# An antibody Fv against polyribonucleotide nucleotidyltransferase

The starting design is an antibody Fv that sits across strands and loops of polyribonucleotide nucleotidyltransferase from Gammaproteobacteria. All structures and binding effects described here are computed, not measured.

Target sequence: MKIAATDGEKAKYAIRRIEEITAEIEVGRIYNGKVTRIVDFGAFVAIGGGKEGLVHISQIADKRVEKVTDYLQMNQEVPVKVLEVDRQGRVRLSIKEATEQSSAAPEAPVAEQGE

Starting design: VH: EVQLVESGAEVKKPGSSVKVSCKASGGTILWILDSWVRQAPGQGLEWMGRILIEFDDTRYAQKFQGRVTITADESTSTAYMELSSLRSEDTAVYYCARSRVIGNIVPMAYWGQGTTVTVSS VL: QSALTQPASVSGSLGQSVTISCTGTSSNIGASNNVSWYQQHPGKAPNLMIYDSNRASGVSNRFSGSKSGNTASLTISGLQAEDEADYYCSSLASNRTTVFGGGTKLTVL

Binder residues are marked HC (heavy chain) or LC (light chain), and numbering is sequential along each chain.

HC W31 lies against target F44, L54, R90, V91 and R92, while HC F55 covers target L54, H56 and R92. HC L33, L52 and I105 gather around target F41. Charge pairs flank these contacts: HC E54 and E74 meet target R90, HC E74 also reaches target R92, and HC R50 and LC R96 meet target D40. Each design is compared with the best so far, called the working design.

## LC R96W

Q: What does LC R96W do in CDR-L3?

A: Predicted affinity is lower, so arginine stays. It forms a salt bridge with target D40 and hydrogen-bonds to that residue's backbone. Tryptophan cannot pair with the acid by charge, a plausible cost, though its own placement is uncertain.

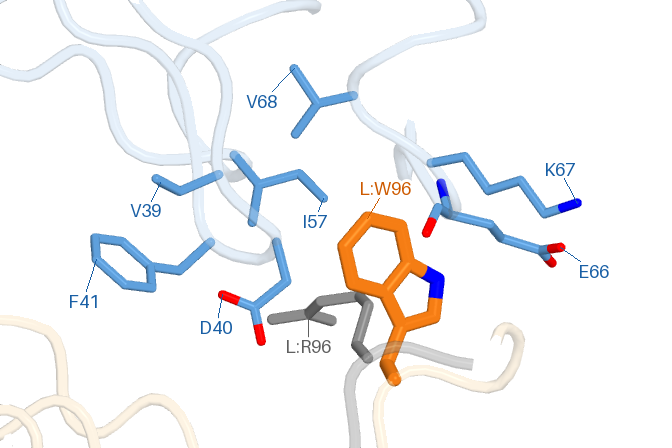
LC R96W near target D40, F41 and K67, with the old side chain gray, the new one orange and target residues blue. These views use one predicted model apiece and draw its polar contacts as dashes; some don't hold up in repeat predictions, and the text doesn't count them.

## HC L30H

Q: How does HC L30H fare in CDR-H1?

A: Predicted affinity is higher, and this becomes the working design. Both residues make a backbone hydrogen bond with target R90, but only leucine also rests against it. The contacts do not explain the gain.

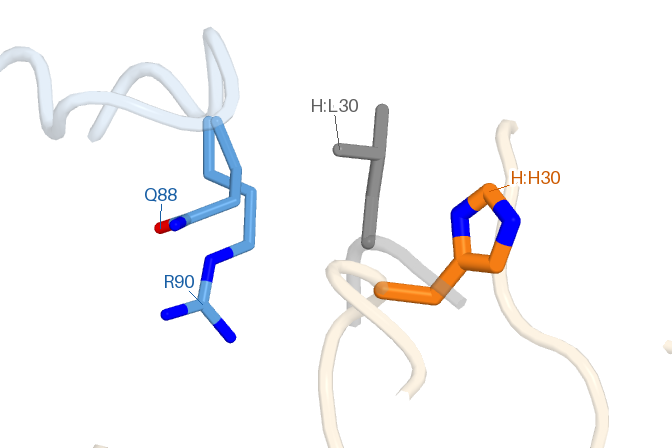
HC L30H beside target Q88 and R90.

## HC I29F

Q: What follows when HC I29F adds an aromatic ring to CDR-H1?

A: Predicted affinity is about the same, and the substitution is set aside. Isoleucine leans on target Q88, whereas phenylalanine only grazes target Q88 and R90.

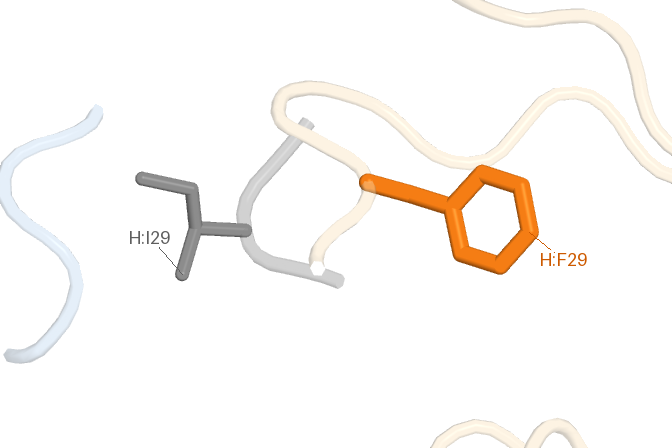
HC I29F, with the old binder overlaid on the new pose.

## HC F55R

Q: What is the effect of HC F55R in CDR-H2?

A: The design is far less likely to bind, by the model, so phenylalanine stays. Its ring lies against target L54, H56 and R92, while arginine cannot be placed reliably. A positive charge probably suits neither the nonpolar leucine nor the arginine in this target patch.

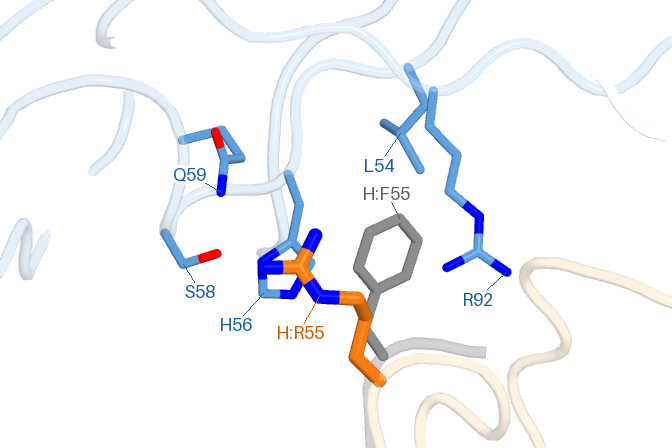
HC F55R overlaid on the earlier pose, near target L54, H56 and R92.

## HC G103L

Q: What happens when HC G103L adds a side chain in CDR-H3?

A: Predicted affinity is lower, and glycine is kept. Glycine only brushes target R37, while leucine makes a backbone hydrogen bond with it, so the contacts leave the loss unexplained.

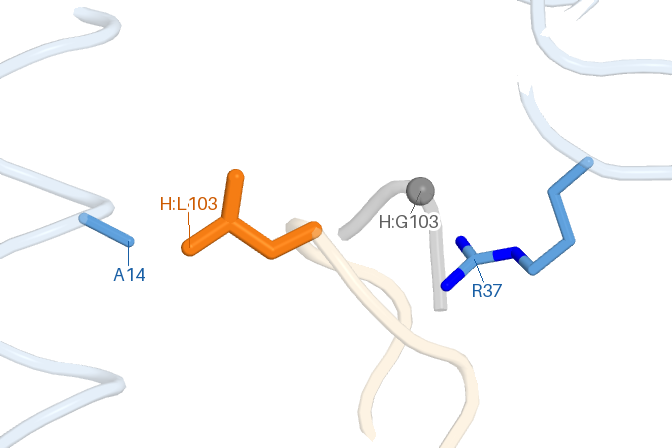
HC G103L near target A14 and R37, with the old binder overlaid on the new pose.

## HC E54T

Q: How does HC E54T, in CDR-H2, compare?

A: By the model, it is less likely to bind and is dropped. Glutamate forms a salt bridge with target R90 and a backbone hydrogen bond with target R92. Threonine merely rests against the latter, which also loses its salt bridge to HC E74. This basic patch appears to favor a long, acidic side chain.

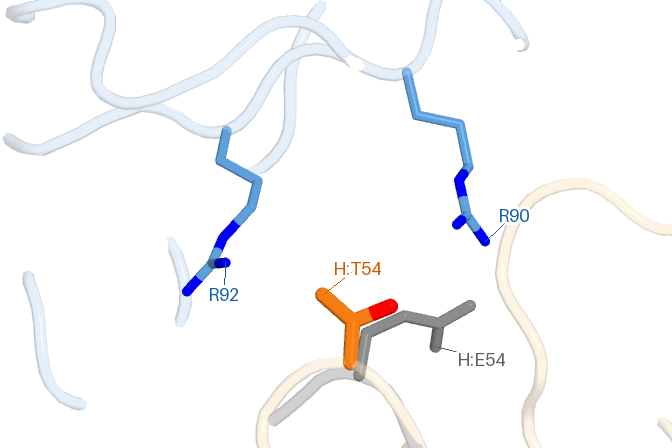
HC E54T beside target R90 and R92.

## HC G103K

Q: What does HC G103K do in CDR-H3?

A: Predicted affinity is essentially unchanged, so glycine remains. Like leucine, lysine turns a glancing contact with target R37 into a backbone hydrogen bond. Their different outcomes suggest that this site tolerates a flexible, polar side chain better than a branched, nonpolar one.

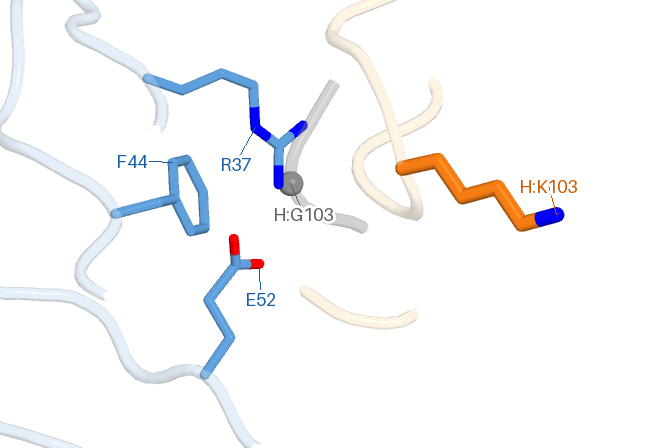
HC G103K near target R37, F44 and E52.

## HC I29Q + HC H30D

Q: How does CDR-H1 respond to HC I29Q + HC H30D?

A: The design is about as likely to bind, by the model, and neither substitution is kept. Glutamine touches target Q88 more lightly than isoleucine does. Aspartate preserves histidine's backbone hydrogen bond with target R90, which seems to depend little on the side chain.

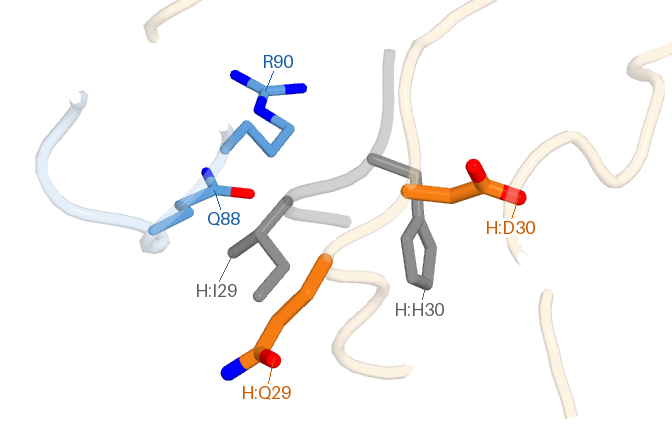
HC I29Q + HC H30D beside target Q88 and R90.

## HC I29S + HC W31Y

Q: What comes of HC I29S + HC W31Y, which shrinks both CDR-H1 side chains?

A: Predicted affinity is lower, so the working design stands. Serine retains little of isoleucine's contact with target Q88. Tyrosine still lies against target F44, L54 and R90 and hydrogen-bonds to the backbone of target V91, but lacks tryptophan's packing against target V91 and R92. HC V101 also parts from target F44, and HC E74 loses its bridge to target R92. The smaller ring may cover the strands less well, although neither substitution is tested alone.

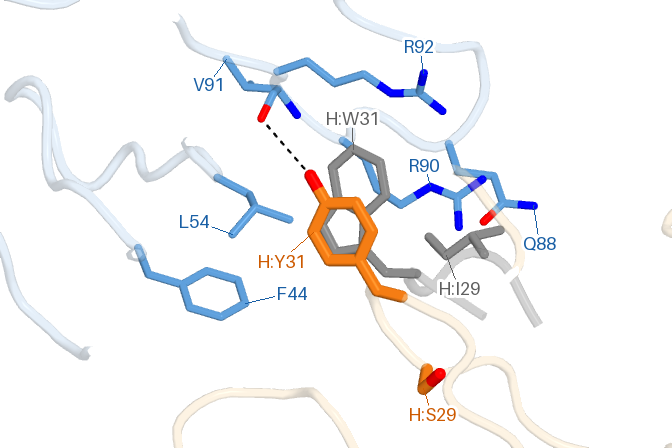
HC I29S + HC W31Y among target F44, L54, Q88, R90, V91 and R92.

## LC L92F

Q: How does LC L92F fare in CDR-L3?

A: The model makes it less likely to bind, and leucine stays. Both side chains sit against target D40, while elsewhere the bridge from HC E74 to target R92 disappears. A bulky ring may fit less comfortably, but the contacts give no clear cause.

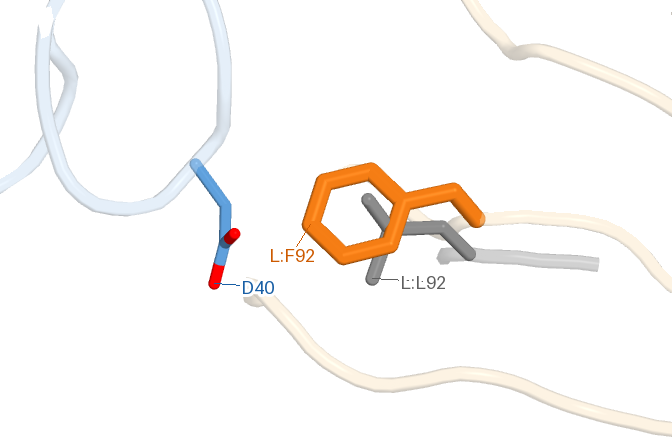
LC L92F beside target D40.

## LC L92D

Q: What about an acid at the same position, LC L92D?

A: Predicted affinity holds roughly level, and leucine again stays. Aspartate gives up leucine's contact with target D40. Salt bridges from LC R96 to target D40 and from HC E74 to target R92 vanish, while one forms between LC D52 and target R37. These changes may offset each other.

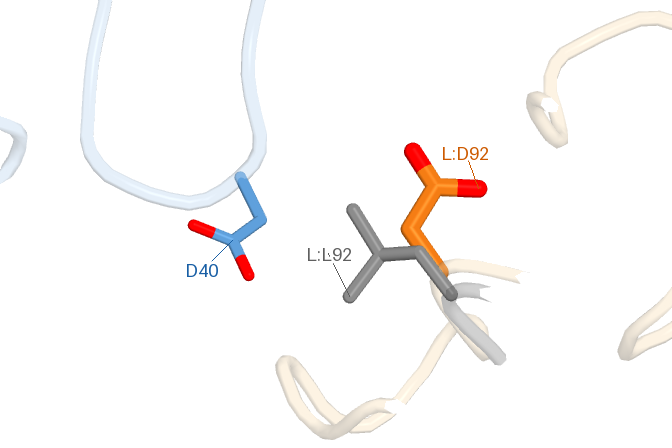
LC L92D near target D40.

## HC I29V + HC F55L

Q: What results from HC I29V + HC F55L, in CDR-H1 and CDR-H2?

A: Predicted affinity is far lower, and both are discarded. Valine loses isoleucine's contact with target Q88. Leucine reaches target H56 and R92 but, unlike phenylalanine, misses target L54. HC W31 also comes away from target V91 and R92. Losing the ring may loosen the whole patch, though valine could contribute.

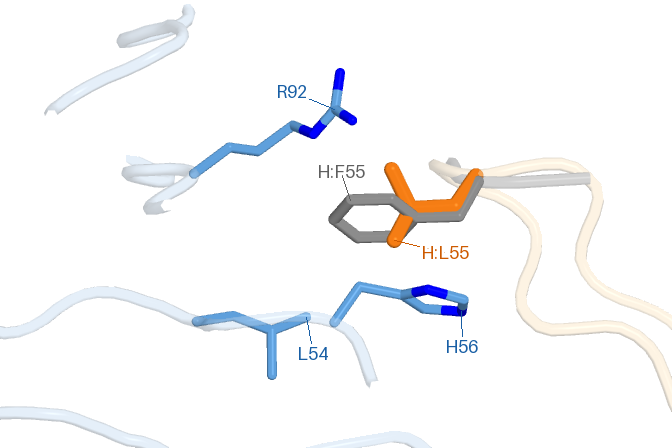
HC F55L near target L54, H56 and R92, with the old binder overlaid on the new pose.

## HC F55A

Q: What does HC F55A do on its own?

A: By the model, binding is far less likely, so phenylalanine is retained. Alanine touches target H56 but loses target L54 and R92. Together with the arginine and leucine designs, this suggests that the site needs a broad aromatic surface.

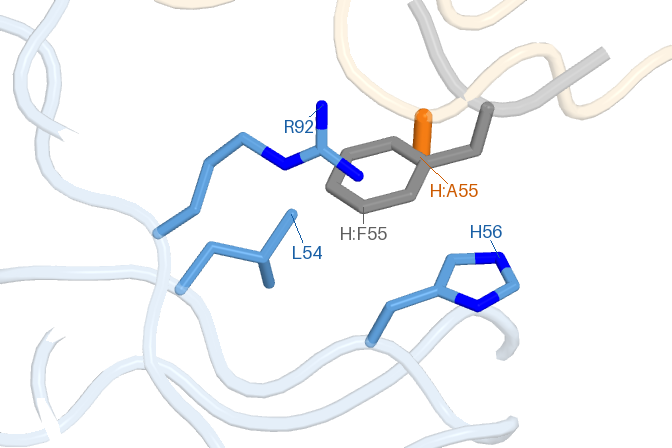
HC F55A beside target L54, H56 and R92.

## LC S94E

Q: What happens when LC S94E adds a negative charge to CDR-L3?

A: Predicted affinity is higher, and the substitution joins the working design. Serine has no lasting contact with the target, whereas the longer glutamate forms a salt bridge with target loop residue K67. That charge pair probably accounts for the gain.

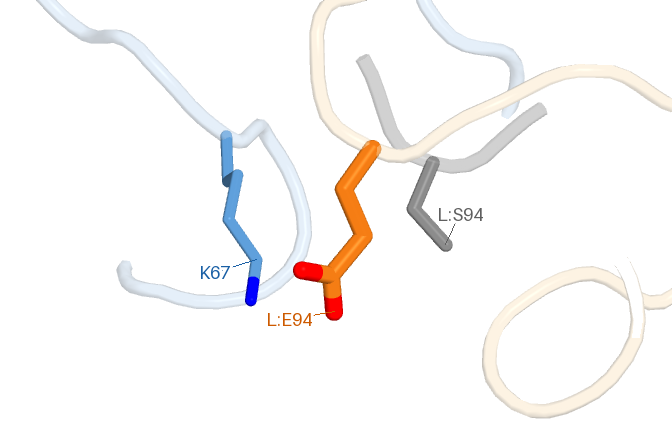
LC S94E beside target K67.

## HC H30Q + HC N104W

Q: How does HC H30Q + HC N104W, in CDR-H1 and CDR-H3, compare?

A: It has far lower predicted affinity and is not carried forward. Glutamine keeps histidine's backbone hydrogen bond with target R90. Tryptophan loses asparagine's hydrogen bond to target R37 and only skims target I38 and V39, while HC I105 leaves target V39. Its bulk may displace CDR-H3, but the effects of the substitutions cannot be separated.

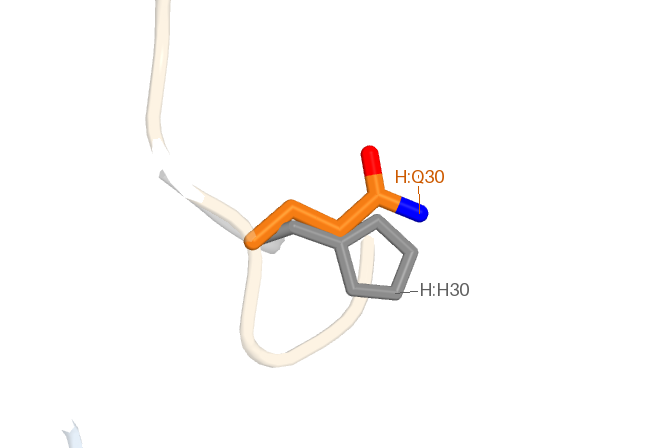
Close-up of HC H30Q.

## HC I29F + HC D34I

Q: What is the effect of HC I29F + HC D34I in CDR-H1?

A: The pair is more likely to bind, by the model, and both substitutions are kept. Phenylalanine settles against target Q88, which isoleucine now only grazes. Neither residue at HC position 34 contacts the target consistently. In CDR-H3, HC N104 comes to rest against target I38 and hydrogen-bonds to its backbone, and HC V106 replaces HC I105 on target V39. HC I29F alone is neutral in an earlier working design, so an indirect effect of HC D34I is plausible, but no design isolates it.

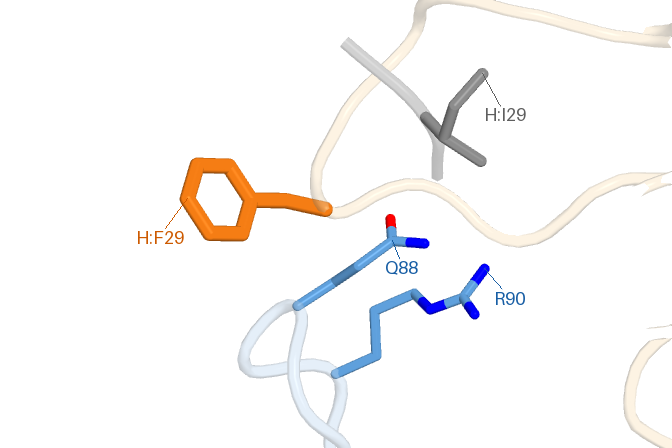
HC I29F near target Q88 and R90, with the old binder overlaid on the new pose.

## The final design

The best design carries HC I29F + HC L30H + HC D34I + LC S94E. Its predicted affinity is far higher than the starting design's, and its interface is modelled with confidence.

Final design: VH: EVQLVESGAEVKKPGSSVKVSCKASGGTFHWILISWVRQAPGQGLEWMGRILIEFDDTRYAQKFQGRVTITADESTSTAYMELSSLRSEDTAVYYCARSRVIGNIVPMAYWGQGTTVTVSS VL: QSALTQPASVSGSLGQSVTISCTGTSSNIGASNNVSWYQQHPGKAPNLMIYDSNRASGVSNRFSGSKSGNTASLTISGLQAEDEADYYCSSLAENRTTVFGGGTKLTVL

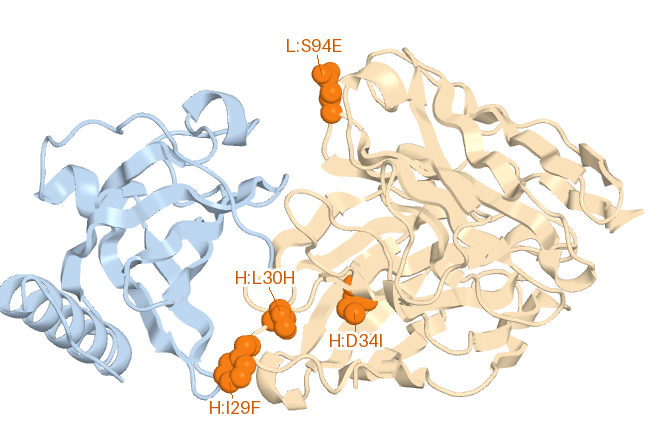
The final complex, with the target pale blue, the binder pale orange and side chains that differ from the start as orange spheres.

## What this target wants from a binder

The predictions favor large aromatic side chains over the strand surface formed by target F44, L54, H56 and R92. The evidence is strongest for HC F55, with support for HC W31 from a paired substitution. Around this patch they favor complementary charges: HC E54 for target R90, LC R96 for target D40 and LC E94 for target K67.

For less clear reasons, they also favor histidine over leucine at HC position 30, and HC F29 together with HC I34.

They argue against shrinking or charging HC F55, replacing HC E54 with threonine or LC R96 with tryptophan, and adding nonpolar bulk at HC G103, LC L92 or possibly HC N104.